Design review: a 63-residue minibinder against an AraC family transcriptional regulator from Bacteroidales

The target is an AraC family transcriptional regulator from Bacteroidales, and the sequence shown may be a single domain of it. Nothing here was tested at the bench: the structures and the verdicts on binding alike are a model's predictions.

Target sequence: MQALFQQINVQNPKHHLMTTYKIDPVIKTIPEKKLIGIHRSMTLSNDTTFELWRSLMPRRKEISNALNPDLISMQLFGKPLIDGSFTQETPFEKWAAIEVTDFENIPVGMDSYIVPPGLYACFAYKGAANEAQPTIQYIYQEWLPASGYKPDNRPHITVMGDKYKGNDPDSEEEFRIPIVL

Starting binder sequence: LIERLAGWFTFAYEDENEESFQALAAYIREELRRNGGRDEQLRRVYRVVLEAREEFLERKRRR

Structure prediction before any mutation:
Amino acid sequence: MQALFQQINVQNPKHHLMTTYKIDPVIKTIPEKKLIGIHRSMTLSNDTTFELWRSLMPRRKEISNALNPDLISMQLFGKPLIDGSFTQETPFEKWAAIEVTDFENIPVGMDSYIVPPGLYACFAYKGAANEAQPTIQYIYQEWLPASGYKPDNRPHITVMGDKYKGNDPDSEEEFRIPIVL
Amino acid sequence: LIERLAGWFTFAYEDENEESFQALAAYIREELRRNGGRDEQLRRVYRVVLEAREEFLERKRRR
């Protein structure tokens, strides 16, 4: 996990001027969610997230039963993120997805995923998308270890909802960290 | 950085606004200038953004 976020402090010129990146979560139980999307295996050293979203966005309207307009990013690590072993070459799965009502029509080349219900630490980030990395680093490297919770083997989720505005400083998005006591 | 730019791309794509694509492309160009153009992943992303912008402009001209 540390390797995933160390780039933030070097490349974000505002990280040294901001002290507001430490936000508190709301702890909530989130019900089961049905998703349809596209997914890829990748590494930090070969990060193909952009290609992933480039493959979904032209085909978004093929998903005819969207429950809401939110865009959902999910990261699947295959195990709970308990410190130590994640490197730049560690493979993980990433999904670009949309929440749906059912799986009756899955477009060619897309897959379904069921997010299990469970407890999440939900962080409401407000700010430009390119300036979120200090907050993300704080969540995983400071908040989670000190929280008394443990990460669970469920997806790590980012929700880009109706208030997401890219690099606009008024943009909002939510990070959901799967946790257990 | 790439994940954050990918999110920004989704906003530009859904906004269907020339200015949104232009802002994203300009940001990436500046980042490439700062690293002397050596970041191969960022260069790849820049090409995809420019291609998407051209596709948007072509759709707009046909309307």

The starting design was modelled as three helices, with helix 1 lying along the target helix that runs from T49 to R60. Binder L5, A6 and F9 met target F50, while T10 sat near W53, M57 and L71. Further along, binder W8 and F11 reached the target loop from Y164 to N167, and Y13 covered M57 and P58. Helix 3 closed the other side: V45, V48 and V49 also met F50, R44 paired with the acidic E51, and E55 paired with the basic R54. From helix 2, Y27 touched N130.

Each design below changed two residues of the parent sequence, meaning the best design up to that point.

1. The first design changed F to L at position 9 and V to E at position 45. F9, on helix 1, had rested against target F50, R54 and M57; V45, on helix 3, had touched F50. The pair was computed to be favorable, and both changes entered the parent sequence. L9 and E45 each kept F50, binder Y13 and I28 gained contacts with R54 and F50, and binder R4 lost its salt bridge with E173. A smaller aliphatic residue may be enough against F50, but the two effects cannot be separated.

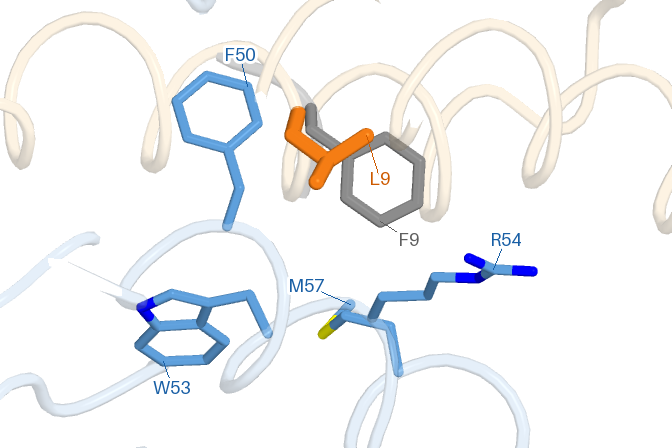
Close-up of F to L at position 9, with the old side chain gray, the new one orange and target residues F50, W53, R54 and M57 blue. In every panel, a dashed line is a polar contact in that particular model; some don't hold up in repeat predictions, and the text doesn't count them.

2. Next came L to S at position 1 and Y to R at position 13. L1, in the leading loop, had made slight contact with target L44 and Q75, while Y13 had lain against R54, M57 and P58. This design ranked far lower, and the parent sequence stood. The model could not place the binder reliably, so there are no new contacts to read. Arginine at 13 would give up an aromatic ring and bring positive charge near target R54, a plausible cause.

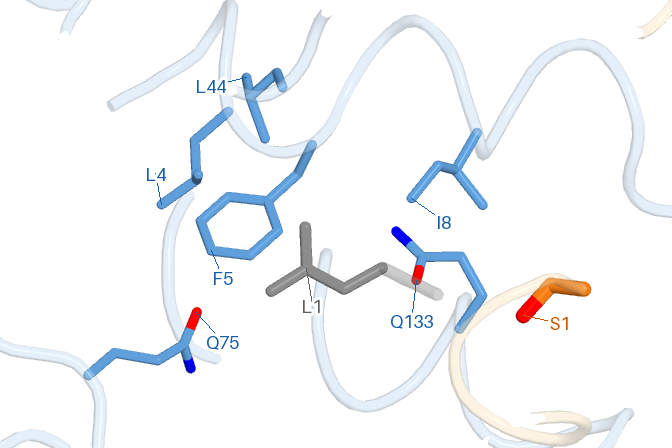
Close-up of L to S at position 1, laid onto the parent's pose, with target residues L44, Q75 and Q133 among those drawn.

3. The changes here were F to L at position 11 and I to R at position 28. F11 had covered target Y164, K165 and G166 from helix 1; I28, on helix 2, had touched F50. Together they were predicted to impair binding severely, and neither was kept. L11 held Y164 and K165 but lost G166, and R28 still reached F50. The whole pose shifted, however, and binder L5 and A6 came away from F50. Placing a charged residue beside that aromatic ring may have contributed.

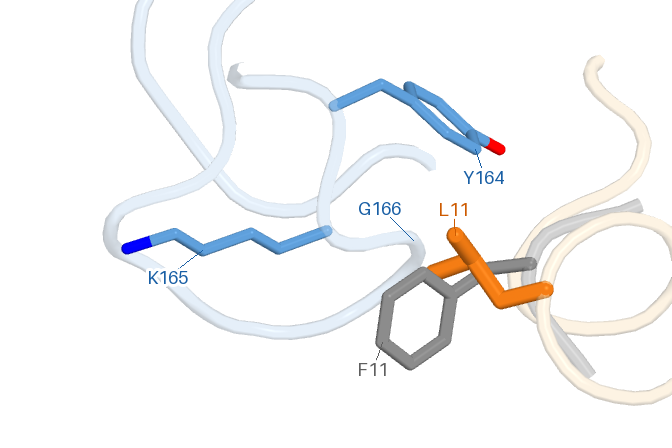
Close-up of F to L at position 11, with target residues Y164, K165 and G166.

4. On helix 3, E became A at position 45 and V became T at position 48. Both old residues had touched target F50, and V48 had also met E51 and R54. The design ranked about level with the parent sequence, which was left unchanged. A45 and T48 both stayed on F50, and T48 kept R54 but not E51. Elsewhere, binder R4 regained its salt bridge with E173 while E3 lost its own with K94. Small side chains seem sufficient at these two positions.

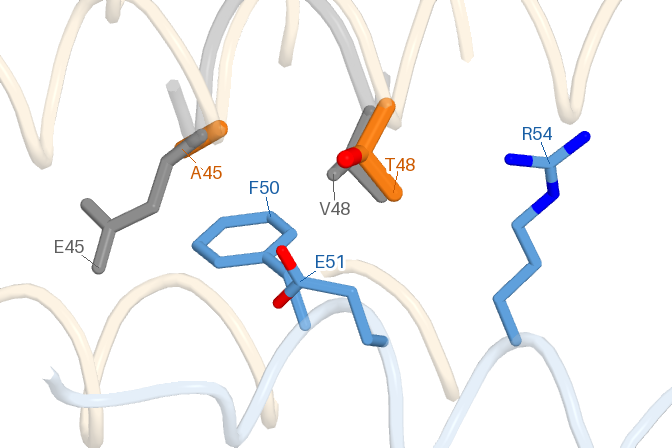
Close-up of V to T at position 48 and E to A at position 45, with target residues F50, E51 and R54.

5. This design combined L to Q at position 9 with V to I at position 48. L9 had rested on target F50, and V48 on F50, E51 and R54. The result was computed to be strongly unfavorable, and the changes were dropped. No trustworthy placement emerged. A likely factor is the polar glutamine, which suits the aromatic F50 less well than leucine does.

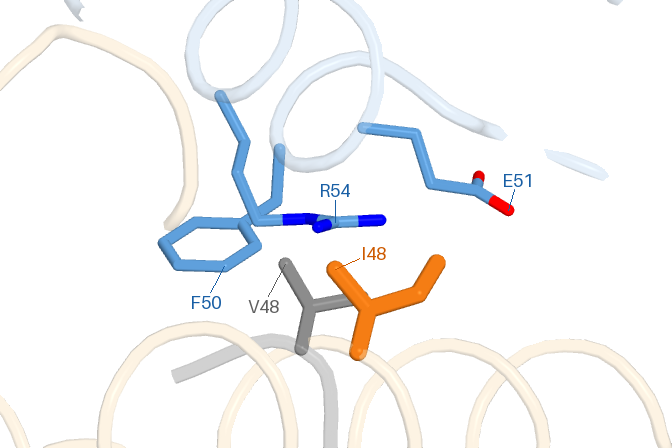
Close-up of V to I at position 48, with target residues F50, E51 and R54.

6. L was changed to F at position 1, and Q to E at position 41. L1 had only brushed target L44 and Q75. Q41, on helix 3, had lain against D47, its side chain hydrogen-bonded to that residue's backbone. The pair ranked far lower and was not carried forward, again without a reliable pose. Glutamate at 41 would set negative charge near the acidic D47, which may have hurt; the part played by F1 is unclear.

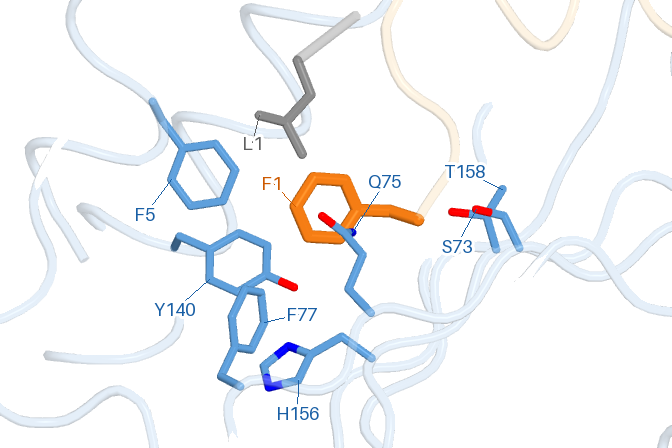
Close-up of L to F at position 1, laid onto the parent's pose, with target residues S73, Q75, F77 and Y140 among those drawn.

7. A to G at position 6 was paired with V to I at position 48. A6 had touched target T49 and F50, and V48 had met F50, E51 and R54. Binding was predicted to be impaired, though less drastically than in the previous design, and the parent sequence stayed. G6 kept only light contact with T49, F50 and W53, while I48 held everything V48 had. Binder Q41 lost D47, yet several contacts were gained, so the contacts do not readily explain the decline.

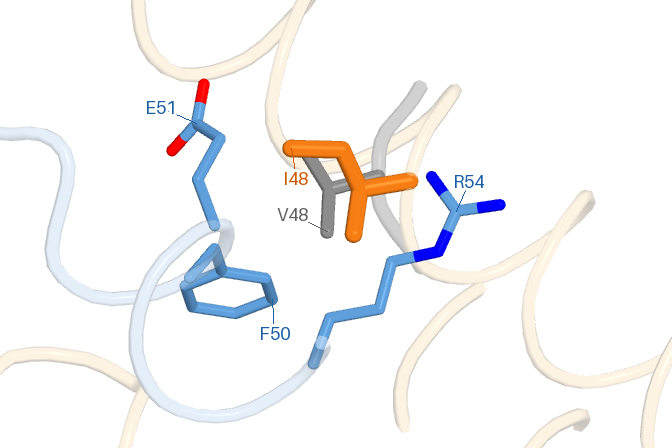
Close-up of V to I at position 48 beside target residues F50, E51 and R54.

8. L to S at position 1 returned, this time with E to Y at position 55. L1 had sat loosely near target L44 and Q75, and E55, on helix 3, had formed a salt bridge with R54. The outcome was computed to be far less favorable than the parent sequence, which remained in place. S1 had slight contact with Q133, and Y55 moved onto P58. The lost charge pairing with R54 is a reasonable suspect, but S1 may share the blame.

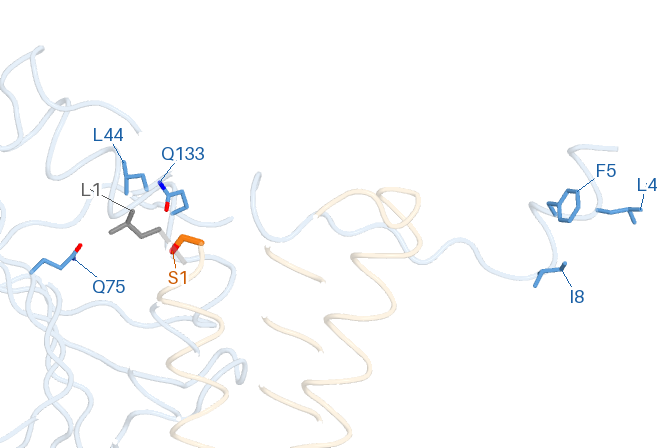
Close-up of L to S at position 1, with target residues L44, Q75 and Q133 among those drawn.

9. On helix 1, A became G at position 6 and T became A at position 10. A6 had touched target T49 and F50; T10 had faced W53, M57 and L71. This design was predicted to improve binding, and both changes joined the parent sequence. G6 was left with light contacts, and A10 kept W53 and M57 but not L71. Binder W8 gained G166 and L24 gained F50, while E3 lost its salt bridge with K94. Removing a polar hydroxyl near W53 and M57 may have helped, though G6 arrived with it.

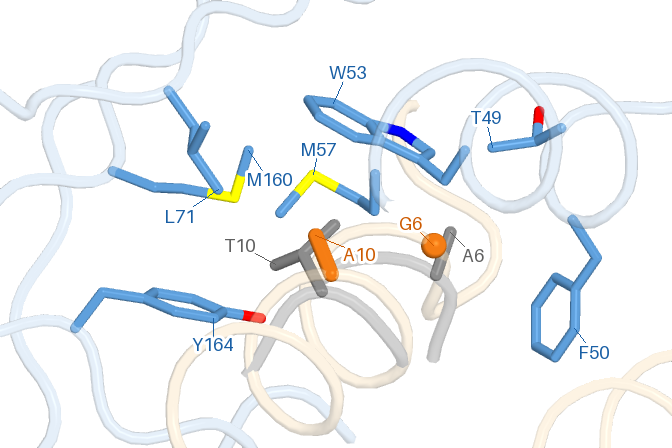
Close-up of T to A at position 10 and A to G at position 6, with target residues F50, W53, M57 and L71 among those drawn.

10. W was changed to Q at position 8, and E to S at position 55. W8 had rested against target G166 and N167, with its backbone hydrogen-bonded to Y164; E55 had paired with R54. The design ranked far lower and was set aside. Q8 kept the backbone bond and even added a hydrogen bond to N167, but S55 hardly reached R54. Loss of the aromatic surface, the salt bridge or both could account for the fall.

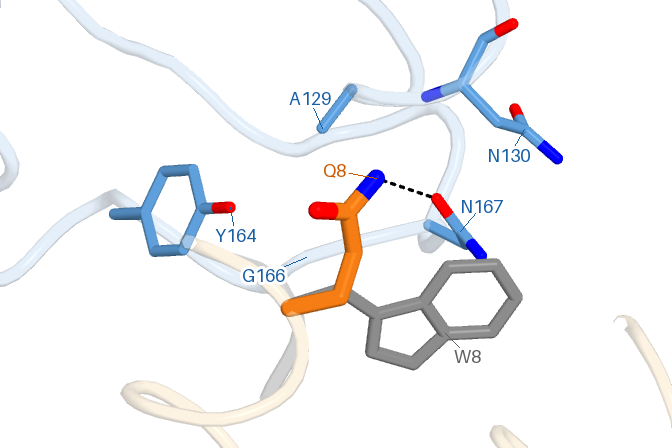
Close-up of W to Q at position 8, with target residues A129, N130, Y164, G166 and N167.

11. W8 was changed again, to M, alongside Y to E at position 27. W8 had the same contacts with target Y164, G166 and N167, and Y27, on helix 2, had lain against N130. Binding was predicted to be greatly impaired, so the parent sequence held. M8 kept the backbone bond to Y164 and touched A129 and N167, while E27 hydrogen-bonded to N130 and N167. New polar contacts did not make up for the two lost aromatic rings, which may be what mattered.

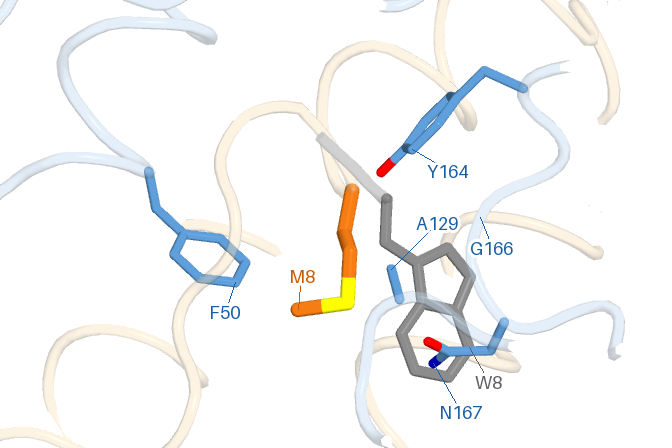
Close-up of W to M at position 8, with target residues F50, A129, Y164, G166 and N167.

12. A to S at position 10 came with R to A at position 44. A10 had touched target W53 and M57. R44, on helix 3, had hydrogen-bonded to N46 and to the backbone of D47, and formed a salt bridge with E51. The pair was computed to be highly unfavorable and went no further. S10 kept both of its contacts, but A44 had no lasting one. The loss of R44's charge and hydrogen bonds is the more visible explanation.

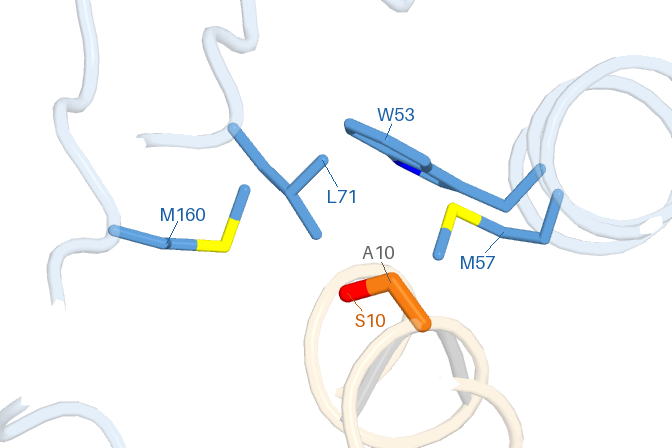
Close-up of A to S at position 10, with target residues W53, M57, L71 and M160.

13. R became K at position 34 and V became I at position 48. R34, on helix 2, had no lasting contact with the target; V48 had met F50, E51 and R54. The two sequences ranked about equal, and the parent was retained. K34 also stayed clear of the target, and I48 kept F50 and E51 but not R54. Trading one aliphatic residue for another at 48 seems to have cost little here.

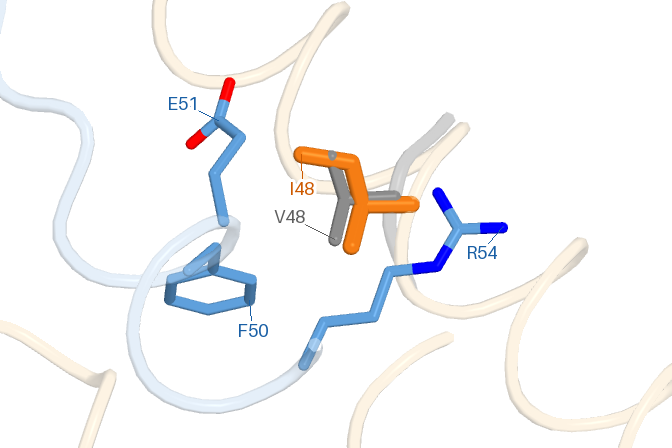
Close-up of V to I at position 48 in this design, with target residues F50, E51 and R54.

14. On helix 1, R was changed to I at position 4 and Y to K at position 13. R4 had lain against target D47, and Y13 against R54, M57 and P58. This design ranked far lower, with no dependable pose, and was discarded. Lysine at 13, like the arginine tried earlier, would put positive charge near R54 in place of an aromatic ring. Losing R4's charge beside the acidic D47 may also have counted.

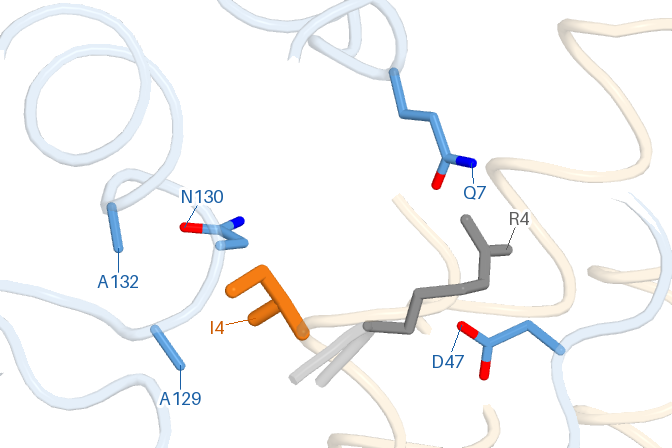
Close-up of R to I at position 4, laid onto the parent's pose, with target residues D47, A129 and N130 among those drawn.

15. E to R at position 45 was joined by V to T at position 48. E45 had touched target F50 while sitting close to D47, which carries the same charge; V48 had met F50, E51 and R54. No clear difference in binding was predicted, and neither change was adopted. R45 and T48 both kept F50, while binder Q41 lost D47 and E3 gained T49 and F50. Relieving the like charge near D47 brought no evident net gain.

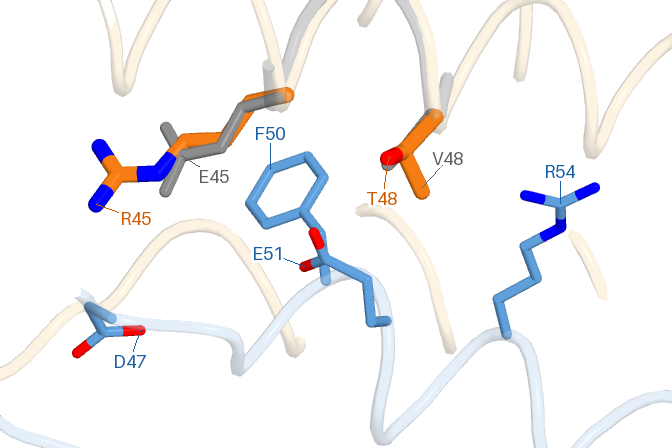
Close-up of V to T at position 48 and E to R at position 45, with target residues D47, F50, E51 and R54.

16. I was changed to M at position 2, and E to V at position 14. I2, in the leading loop, had no lasting contact; E14, on helix 1, had touched target M57 and formed a salt bridge with R60. The design ranked higher, and both changes were carried forward. M2 made slight contact with Q133, and V14 sat lightly near M57, R60 and L71. Binder E16 took up a salt bridge with R60, and the backbone of Y13 hydrogen-bonded to it, which may have offset the loss of E14's charge.

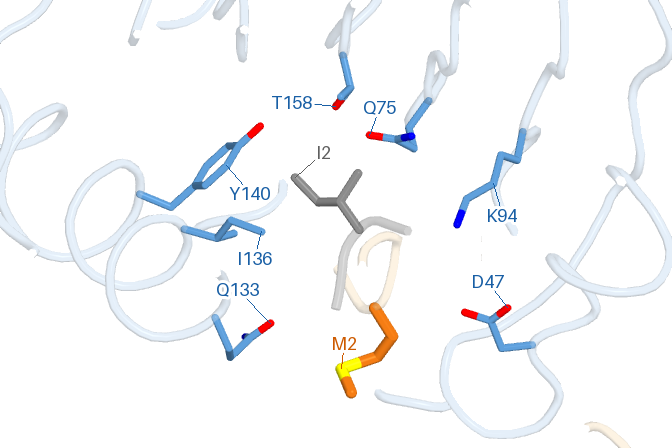
Close-up of I to M at position 2, with target residues D47, Q75, K94 and Q133 among those drawn.

17. L to G at position 24 was combined with E to A at position 45. L24, on helix 2, had rested on target F50, as had E45, which also lay near D47. Binding was predicted to be severely impaired, and the parent sequence was kept. No reliable pose was found. Since A45 had been tolerated in an earlier parent, the loss of L24's nonpolar side chain is the likelier cause.

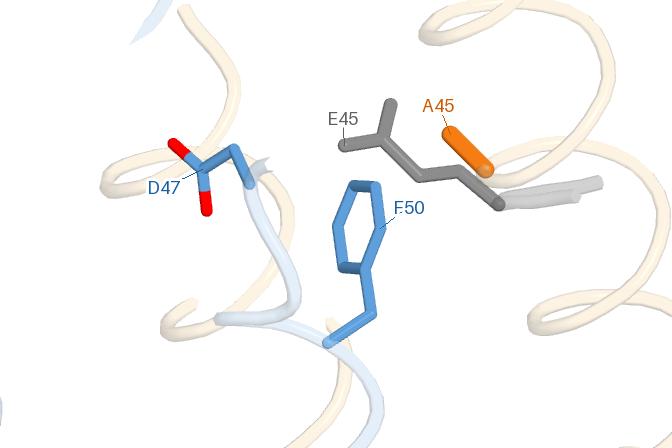
Close-up of E to A at position 45, with target residues D47 and F50.

18. G became R at position 6 and R became E at position 44. G6 had been in light contact with target T49, F50 and W53; R44 had bonded to N46 and the backbone of D47 and paired with E51. The design was computed to be far less favorable and was rejected, once more without a reliable pose. Glutamate at 44 would replace an attraction to E51 with like charge, while a bulky arginine at 6 may not fit so close a spot.

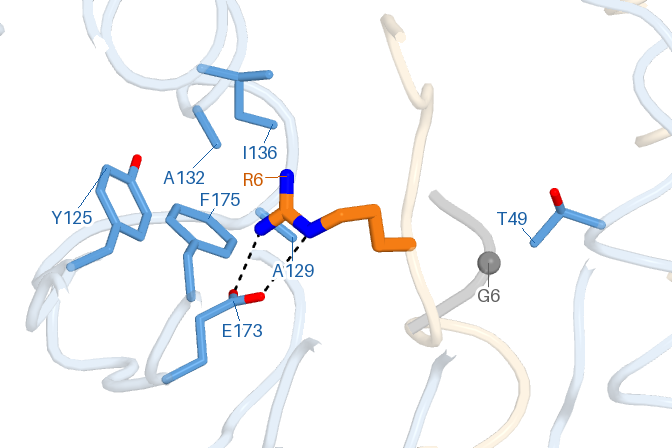
Close-up of G to R at position 6, with target residues T49, A129, I136 and E173 among those drawn.

The best design therefore carried L9, E45, G6, A10, M2 and V14, and was predicted to bind far better than the starting sequence.

Final binder sequence: LMERLGGWLAFAYVDENEESFQALAAYIREELRRNGGRDEQLRREYRVVLEAREEFLERKRRR

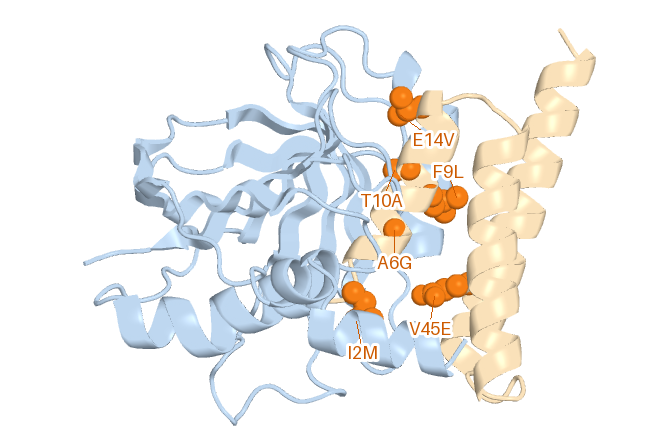
The whole final complex, with the target pale blue, the binder pale orange and the side chains that differ from the start shown as orange spheres.

What this target wants from a binder

The predictions favor a nonpolar cluster around target F50. Leucine served well at binder position 9, and L24 and I28 are best left nonpolar, though the changes tried there always came with others. Position 48 accepted valine, threonine or isoleucine with little difference in some pairs. Position 45 was similarly forgiving, with glutamate, alanine and arginine all keeping F50 in view.

Aromatic residues look valuable at 8, 11, 13 and 27, where they meet the loop around Y164, the patch formed by R54, M57 and P58, and N130. Every replacement tried there fell in a design that ranked far lower. Positive charge at 13 is best avoided.

Charge should complement the target. Arginine at 44 suits E51, glutamate at 55 suits R54, and an uncharged glutamine at 41 suits the neighborhood of D47. Near W53 and M57, a small alanine at 10 was favored over threonine, and glycine at 6 was acceptable in that company; arginine at 6 was not favored. Position 1 is best left as leucine, although neither serine nor phenylalanine was tested there alone.

Because changes came in pairs, testing them singly would be the most useful next step, followed by a measurement of whether the design binds at all.